# Minibinder replacements against a bacterial response regulatory domain-containing protein

Target sequence: MTTSTKTSILILDDEPIVCKRLQPALEKMGYEVESFYESAKAMVRIQERDFDIVVTDLKMEGIDGMQFLAEVKKRSPSTEVIVITGFATMDTAKESMRKGVFDFLAKPFKLGEIQEVIRKAEEHIRKGE

Starting binder sequence: HHMTRREREVERETQKLLKEFKKAARKAKSIRELIDILSEFGEYPVFQNYGNSFTQLLRAGVEMVAEAEARLAAQ

Folding the sequences together gives this model.
């Protein structure tokens, strides 16, 4: 029986197209992926298990993505968080940096850009092991 | 692929300012000070006027925060 486990990734974005494109691409790279369109459901899920990597949008209607990011880092400081957002401003970038994100990408982004960032985050996690 | 003269000038200025930002960021005594330094660099015209340059600055900021967190945690 193998003891190897896949790097686990949570994706939170209220645009279903983002999740629907990202999840299969990351699964092809060998990752275990769970996608959520609602931060409330993602909040419940992070209480049930840790993830190695979280990819989250910060601006979602009626939902405080910064609060989600803060809860992820509070519960699991070793989880690497990658922020994507539809508009990058210095203010949103500063707030995400105060919460300790691994990387920040502005939308629109190419699929290859986020895939590269995730590989780097995985490398960072593995070096810490 | 040929970059235009303007594009080469923008990239040169971007790299110059990123180098100076990182140098200043390494001297920061707190994450708050580091983020203030990032905000100051964000005021340079190259970052205000060129989205690719601004993105490079933000990514440098994330890198320097990670470095500072490791450095300050070791104290």
């Amino acid at each position: 029986m193998t003891t190897s486990t896949k790097t686990s990734i949570l994706i939170l974005d209220d645009e279903p197209i983002v999740c629907k494109r990202l999840q299969p691409a990351l699964e092809k790279m060998g990752y275990e992926v769970e996608s959520f369109y609602e931060s409330a459901k993602a909040m419940v899920r992070i209480q049930e298990r840790d993830f190695d990597i979280v990819v989250t949008d910060l601006k979602m209607e009626g939902i405080d993505g910064m609060q989600f990011l803060a809860e992820v880092k509070k519960r699991s400081p070793s989880t690497e968080v990658i922020v994507i957002t539809g508009f990058a401003t210095m203010d949103t970038a500063k707030e995400s940096m105060r919460k300790g994100v691994f990387d920040f990408l502005a939308k629109p982004f190419k699929l290859g850009e986020i895939q590269e960032v995730i590989r780097k985050a995985e490398e960072h996690i593995r070096k810490g092991e | 692929h040929h970059m235009t003269r303007r594009e080469r000038e923008v990239e040169r200025e971007t790299q110059k300012l990123l180098k100076e930002f990182k140098k200043a960021a390494r001297k920061a005594k707190s994450i708050r000070e580091l983020i203030d330094i990032l905000s100051e660099f964000g005021e340079y015209p190259v970052f205000q006027n060129y989205g690719n340059s601004f993105t490079q600055l933000l990514r440098a900021g994330v890198e320097m925060v990670a470095e500072a967190e490791a450095r300050l945690a070791a104290q």

All structures and binding outcomes here are predicted from modelled complexes, not measured.

## L to Q at position 58

Problem: Binder L58 rests against target M90, A93, M97 and F104. Would Q here hurt binding?

Solution: Yes, it is predicted to hurt, so the starting design remains the current lead. No reliable bound arrangement emerges, probably because a polar amide suits this hydrophobic patch poorly.

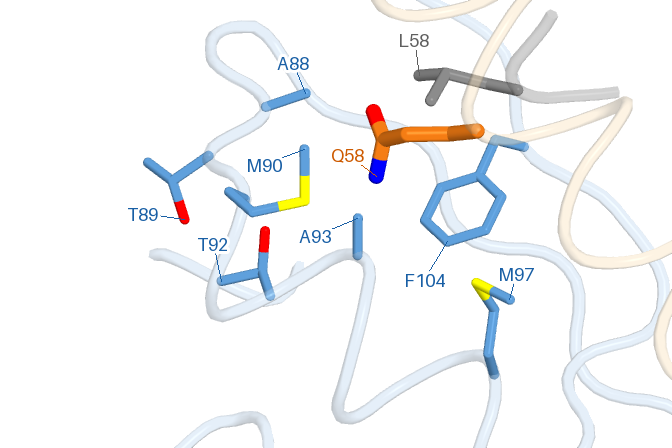
L to Q at position 58 near target M90, A93, M97 and F104, with the old side chain gray, the new one orange and target residues blue. Dashes in these pictures mark polar contacts in a single prediction; only those that persist from model to model count as bonds in the text.

## F to Q at position 54, L to A at position 58

Problem: Binder F54 touches target A88, T89 and M90, beside the patch that binder L58 covers. Do these replacements tighten or loosen the modelled complex?

Solution: They loosen it and are dropped. The binder's placement becomes uncertain, plausibly from lost hydrophobic surface, though neither replacement can be blamed alone.

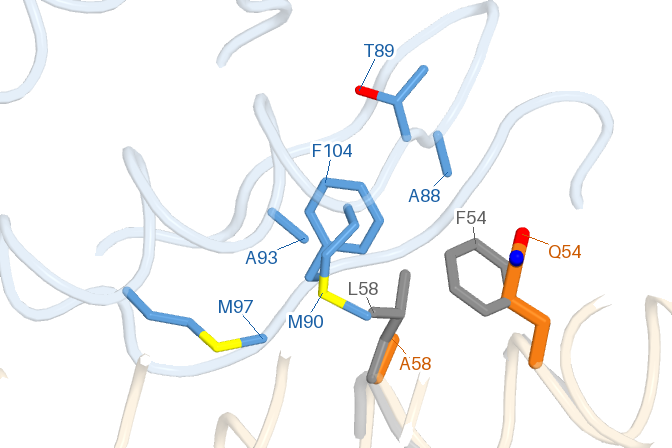
Q54 and A58 overlaid on the earlier pose, near target A88, M90, M97 and F104.

## L to F at position 58

Problem: Binder L58 meets target M90, A93, M97 and F104. Can the larger F be regarded as beneficial?

Solution: No, it is predicted to be detrimental, and L58 stays. The candidate finds no convincing pose, suggesting that shape matters alongside hydrophobicity.

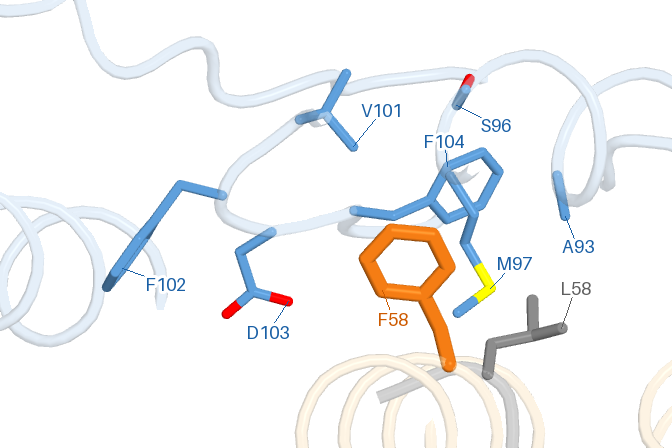
L to F at position 58, near target A93, M97, V101 and F104.

## V to M at position 65, E to Y at position 69

Problem: Binder V65 grazes target M97, while binder E69 makes no lasting contact. If we replace both, does binding go down?

Solution: No, predicted binding holds steady, and neither is kept. Binder M65 meets target M97, while Y69 stays unengaged. Binder T55 and R59 gain contacts with target A106 and F104 respectively, but binder L58 loses target M90. These shifts may offset each other.

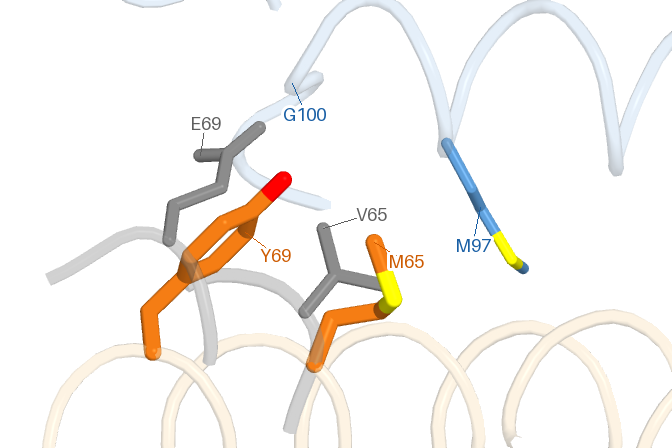
Replacements M65 and Y69, with target M97 and G100.

## I to W at position 35, S to I at position 39

Problem: In binder helix 2, I35 touches target K94, M97 and R98, and S39 hydrogen-bonds to that same K94. Is this candidate's binding stronger or weaker?

Solution: Weaker, by prediction, so the current lead stands. No dependable pose results. The bulk of W, the loss of the serine hydroxyl, or both could be responsible.

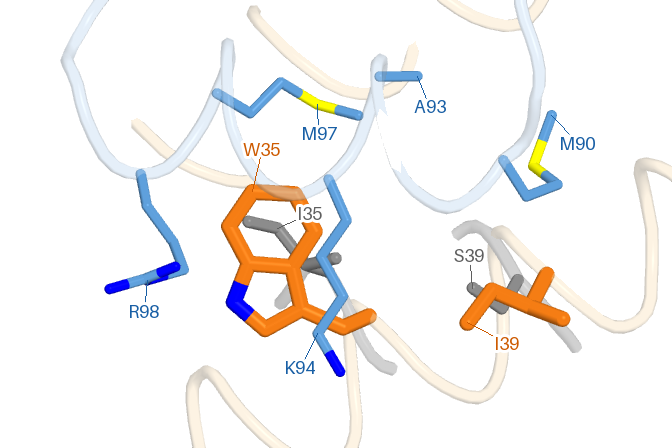
Replacements W35 and I39, near target M90, K94, M97 and R98.

## I to F at position 35

Problem: Binder I35 lies against target K94, M97 and R98. What does F do to binding?

Solution: It greatly strengthens predicted binding, and this candidate becomes the current lead. F35 keeps the same partners, and its flat ring may better cover the methionine and the aliphatic stems of lysine and arginine. Binder T55 also gains target A106, although that contact appears without benefit in the M65/Y69 candidate.

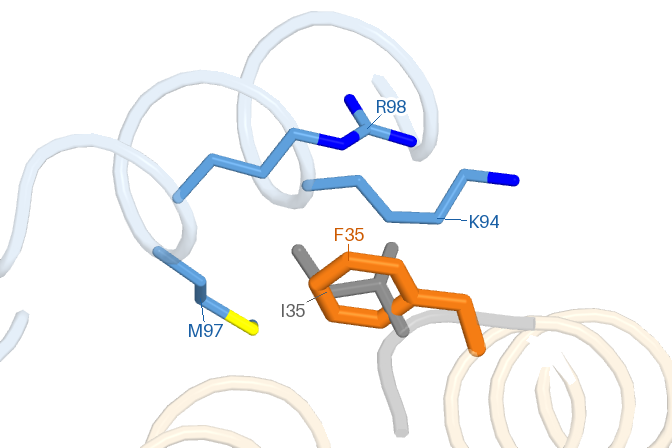
I to F at position 35, beside target K94, M97 and R98.

## F to Q at position 35, R to P at position 59

Problem: Binder F35 covers target K94, M97 and R98. Binder R59 forms a salt bridge with target D103 and a hydrogen bond to the backbone of target F104. Would these replacements hurt binding?

Solution: Yes, they are predicted to hurt badly, and both are discarded. The pose is unresolved. Q removes the ring, while P removes the charge and may distort helix 4, but their effects cannot be separated.

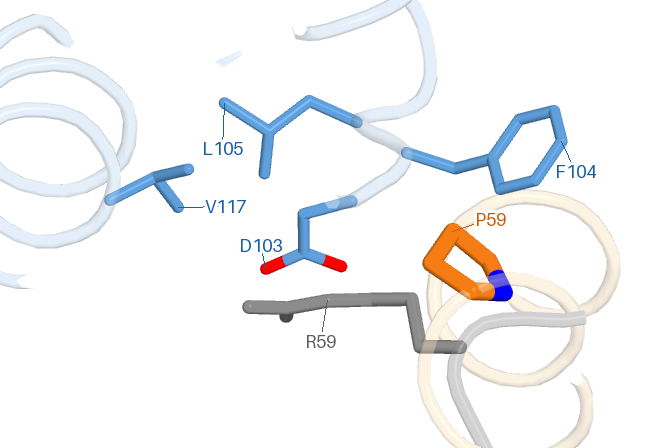
R to P at position 59 overlaid on the earlier pose, near target D103, F104 and L105.

## S to Q at position 39

Problem: Binder S39 hydrogen-bonds to target K94. Does Q tighten or loosen the modelled complex?

Solution: Neither, so S39 stays. Q39 preserves the hydrogen bond and also reaches target M90, suggesting that either polar side chain serves.

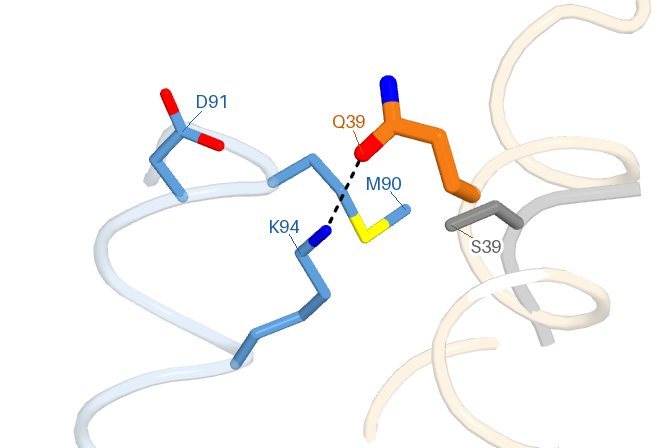
S to Q at position 39, near target M90, D91 and K94.

## F to R at position 54

Problem: In the current lead, F54 sits against target A88 and M90. Can R be regarded as beneficial?

Solution: No, it is computed to be detrimental, and F54 stays. R54 hydrogen-bonds to the backbone of target A88, which apparently fails to repay the lost ring packing.

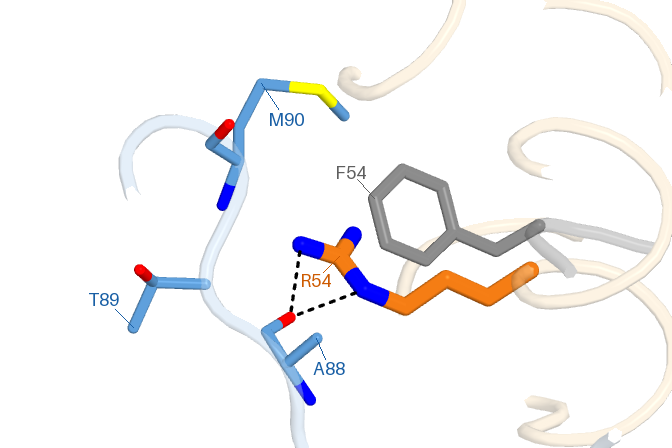
F to R at position 54, near target A88, T89 and M90.

## L to I at position 58

Problem: Binder L58 now touches target A93, M97 and F104. If we introduce I, does binding go down?

Solution: No, it is expected to hold steady, and L58 is retained. I58 keeps those partners and adds target M90, while binder V62 loses target F104. Similar size and hydrophobicity probably explain the tolerance.

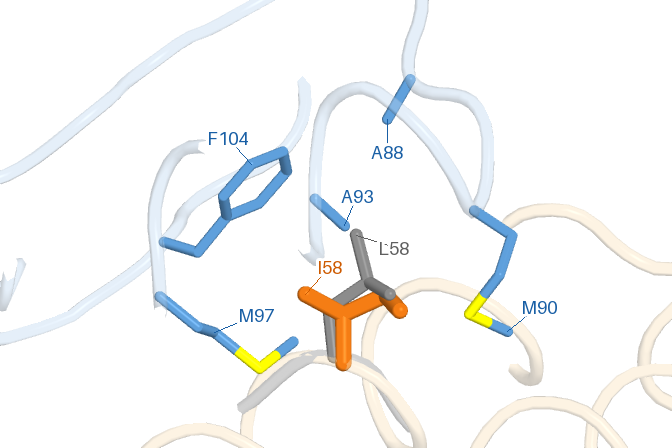
L to I at position 58, near target M90, A93, M97 and F104.

## S to Q at position 39, L to F at position 58

Problem: Binder S39 hydrogen-bonds to target K94, and binder L58 contacts target A93, M97 and F104. With both replaced, is binding stronger or weaker?

Solution: Much weaker in the model, so neither is kept. Q39 retains the bond and adds target M90. F58 spreads onto target S96, V101 and D103, contacts shift at binder F54 and T55, and binder V62 loses target M97 and F104. Since Q39 alone is neutral and F58 alone harms the starting design, crowding by the ring is the likely cause.

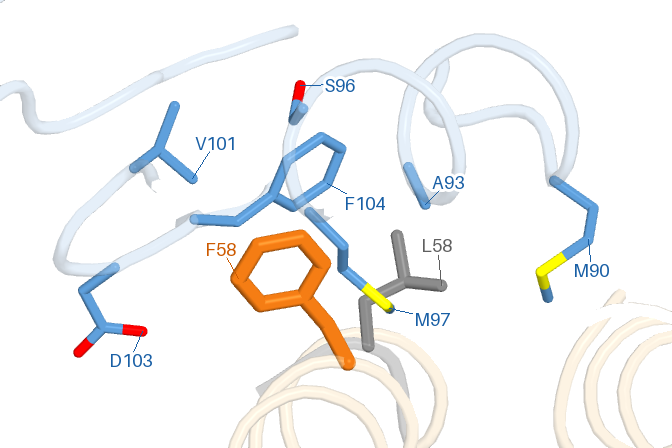
L to F at position 58, near target S96, M97, V101, D103 and F104.

## G to A at position 61

Problem: Binder G61 only brushes target M97. What does A do to binding?

Solution: Nothing notable is predicted, and G61 stays. The added methyl group rests on target M97, seemingly fitting without contributing much.

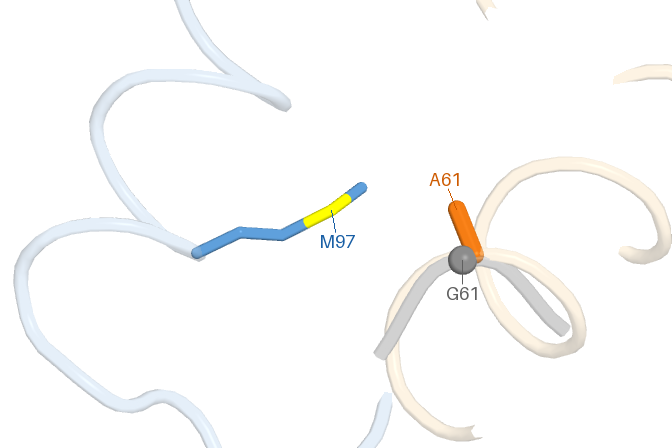
G to A at position 61, beside target M97.

## G to M at position 61

Problem: Binder G61 is just within reach of target M97. Would a long M side chain hurt binding?

Solution: Yes, it is predicted to hurt severely and is dropped. M61 contacts target M97, but binder V62 loses that partner. The space probably accommodates a methyl group and little more.

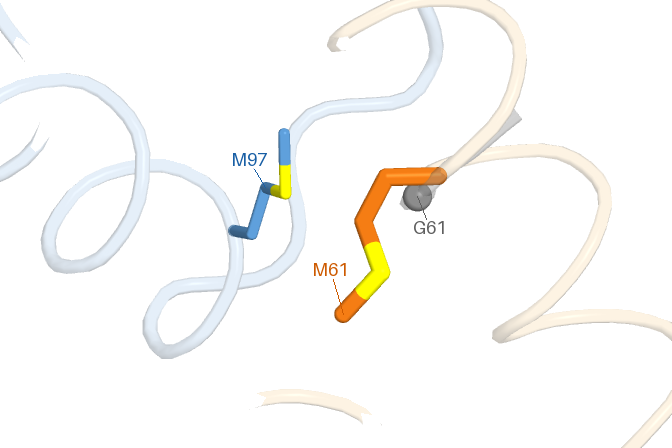
G to M at position 61, beside target M97.

## V to A at position 62

Problem: Binder V62 leans on target M97 and F104. Does A tighten or loosen the modelled complex?

Solution: It loosens it, so V62 stays. A62 keeps both partners, but binder F35, F54 and T55 lose target M97, A88 and A106 respectively. Binder I31 gains target R98, and binder F54 gains target F87 and A106. The smaller side chain may let the binder settle less favorably.

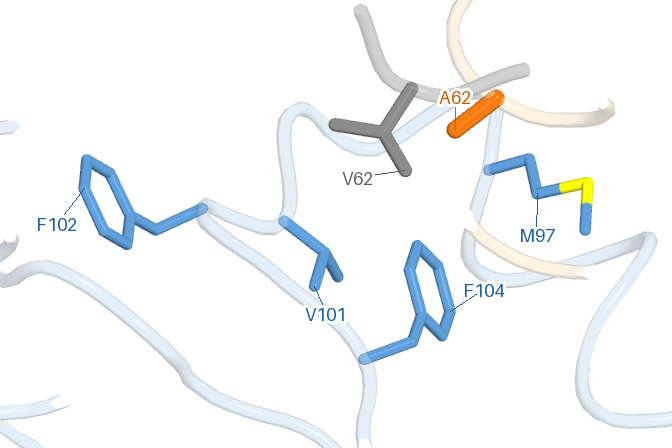
V to A at position 62, near target M97, V101, F102 and F104.

## A to V at position 60

Problem: Binder A60 has no consistent contact with the target. Can V be regarded as beneficial?

Solution: No, it is predicted to be inconsequential, and A60 stays. V60 also fails to engage the target, which likely explains the result.

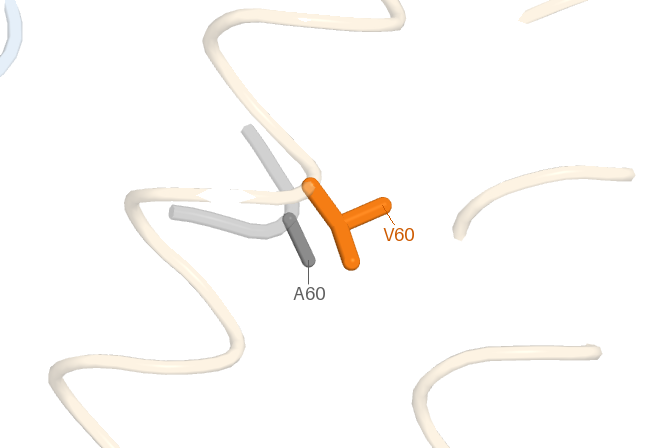
A to V at position 60, with no target residue close enough to show.

## G to K at position 51, T to F at position 55

Problem: Binder G51 has no regular partner, while binder T55 touches target F104, L105 and A106. If we replace both, does binding go down?

Solution: No, predicted binding rises sharply, and this candidate becomes the current lead. K51 touches target G86 and hydrogen-bonds to the backbones of target G86 and K107. F55 lies against target T85, A88, L105 and A106. Lysine's amine suits backbone carbonyls and the ring offers more hydrophobic surface, so either or both may drive the gain.

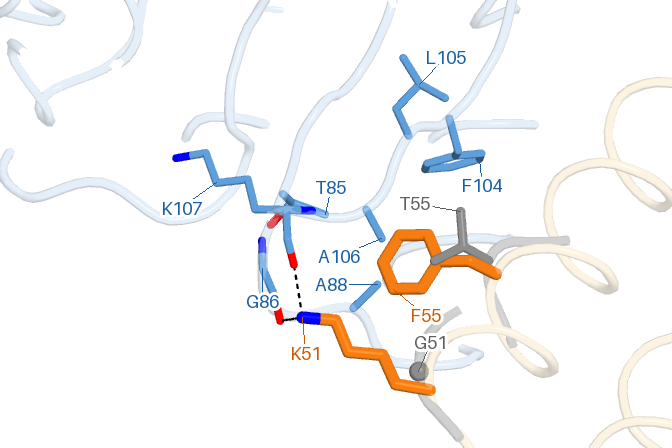
Replacements K51 and F55, near target T85, G86, A88, L105, A106 and K107.

## The design with F35, K51 and F55

The best design overall carries these three replacements and is predicted to bind far better than the start.

Final binder sequence: HHMTRREREVERETQKLLKEFKKAARKAKSIRELFDILSEFGEYPVFQNYKNSFFQLLRAGVEMVAEAEARLAAQ

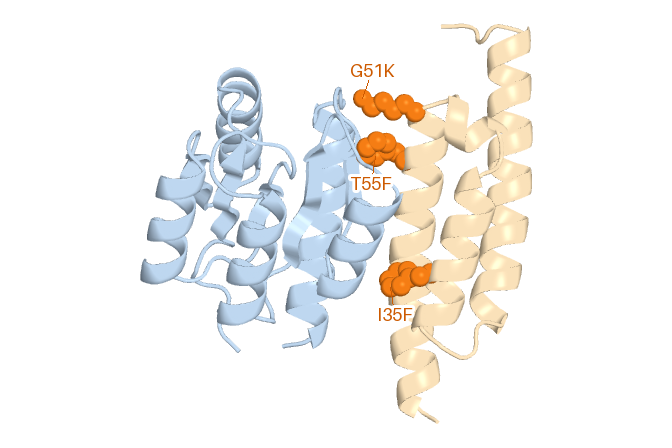
The whole final complex, with the target pale blue, the binder pale orange and the changed side chains F35, K51 and F55 as orange spheres.

## What this target wants from a binder

The predictions favor well-fitted hydrophobic coverage of target M90, A93 and M97 and the neighboring strand and loops. In binder helix 2, that means aromatic F35 alongside L38, which touches target M90 and M97 but is never varied. In helix 4, it means F54, a medium aliphatic L or I at 58, and V at 62.

The favored polar contacts surround this core: binder S or Q at 39 meets target K94, and binder R59 pairs with target D103. Binder K51 reaches the target's loop backbones, though its benefit is shown only together with F55.

The predictions argue against Q or F at binder position 58, R at 54, A at 62, and a long side chain at 61, where G or A fits. The replacements tried at 60, 65 and 69 bring no net gain. Extra contacts alone do not improve predicted binding, especially when they displace a neighbor's packing.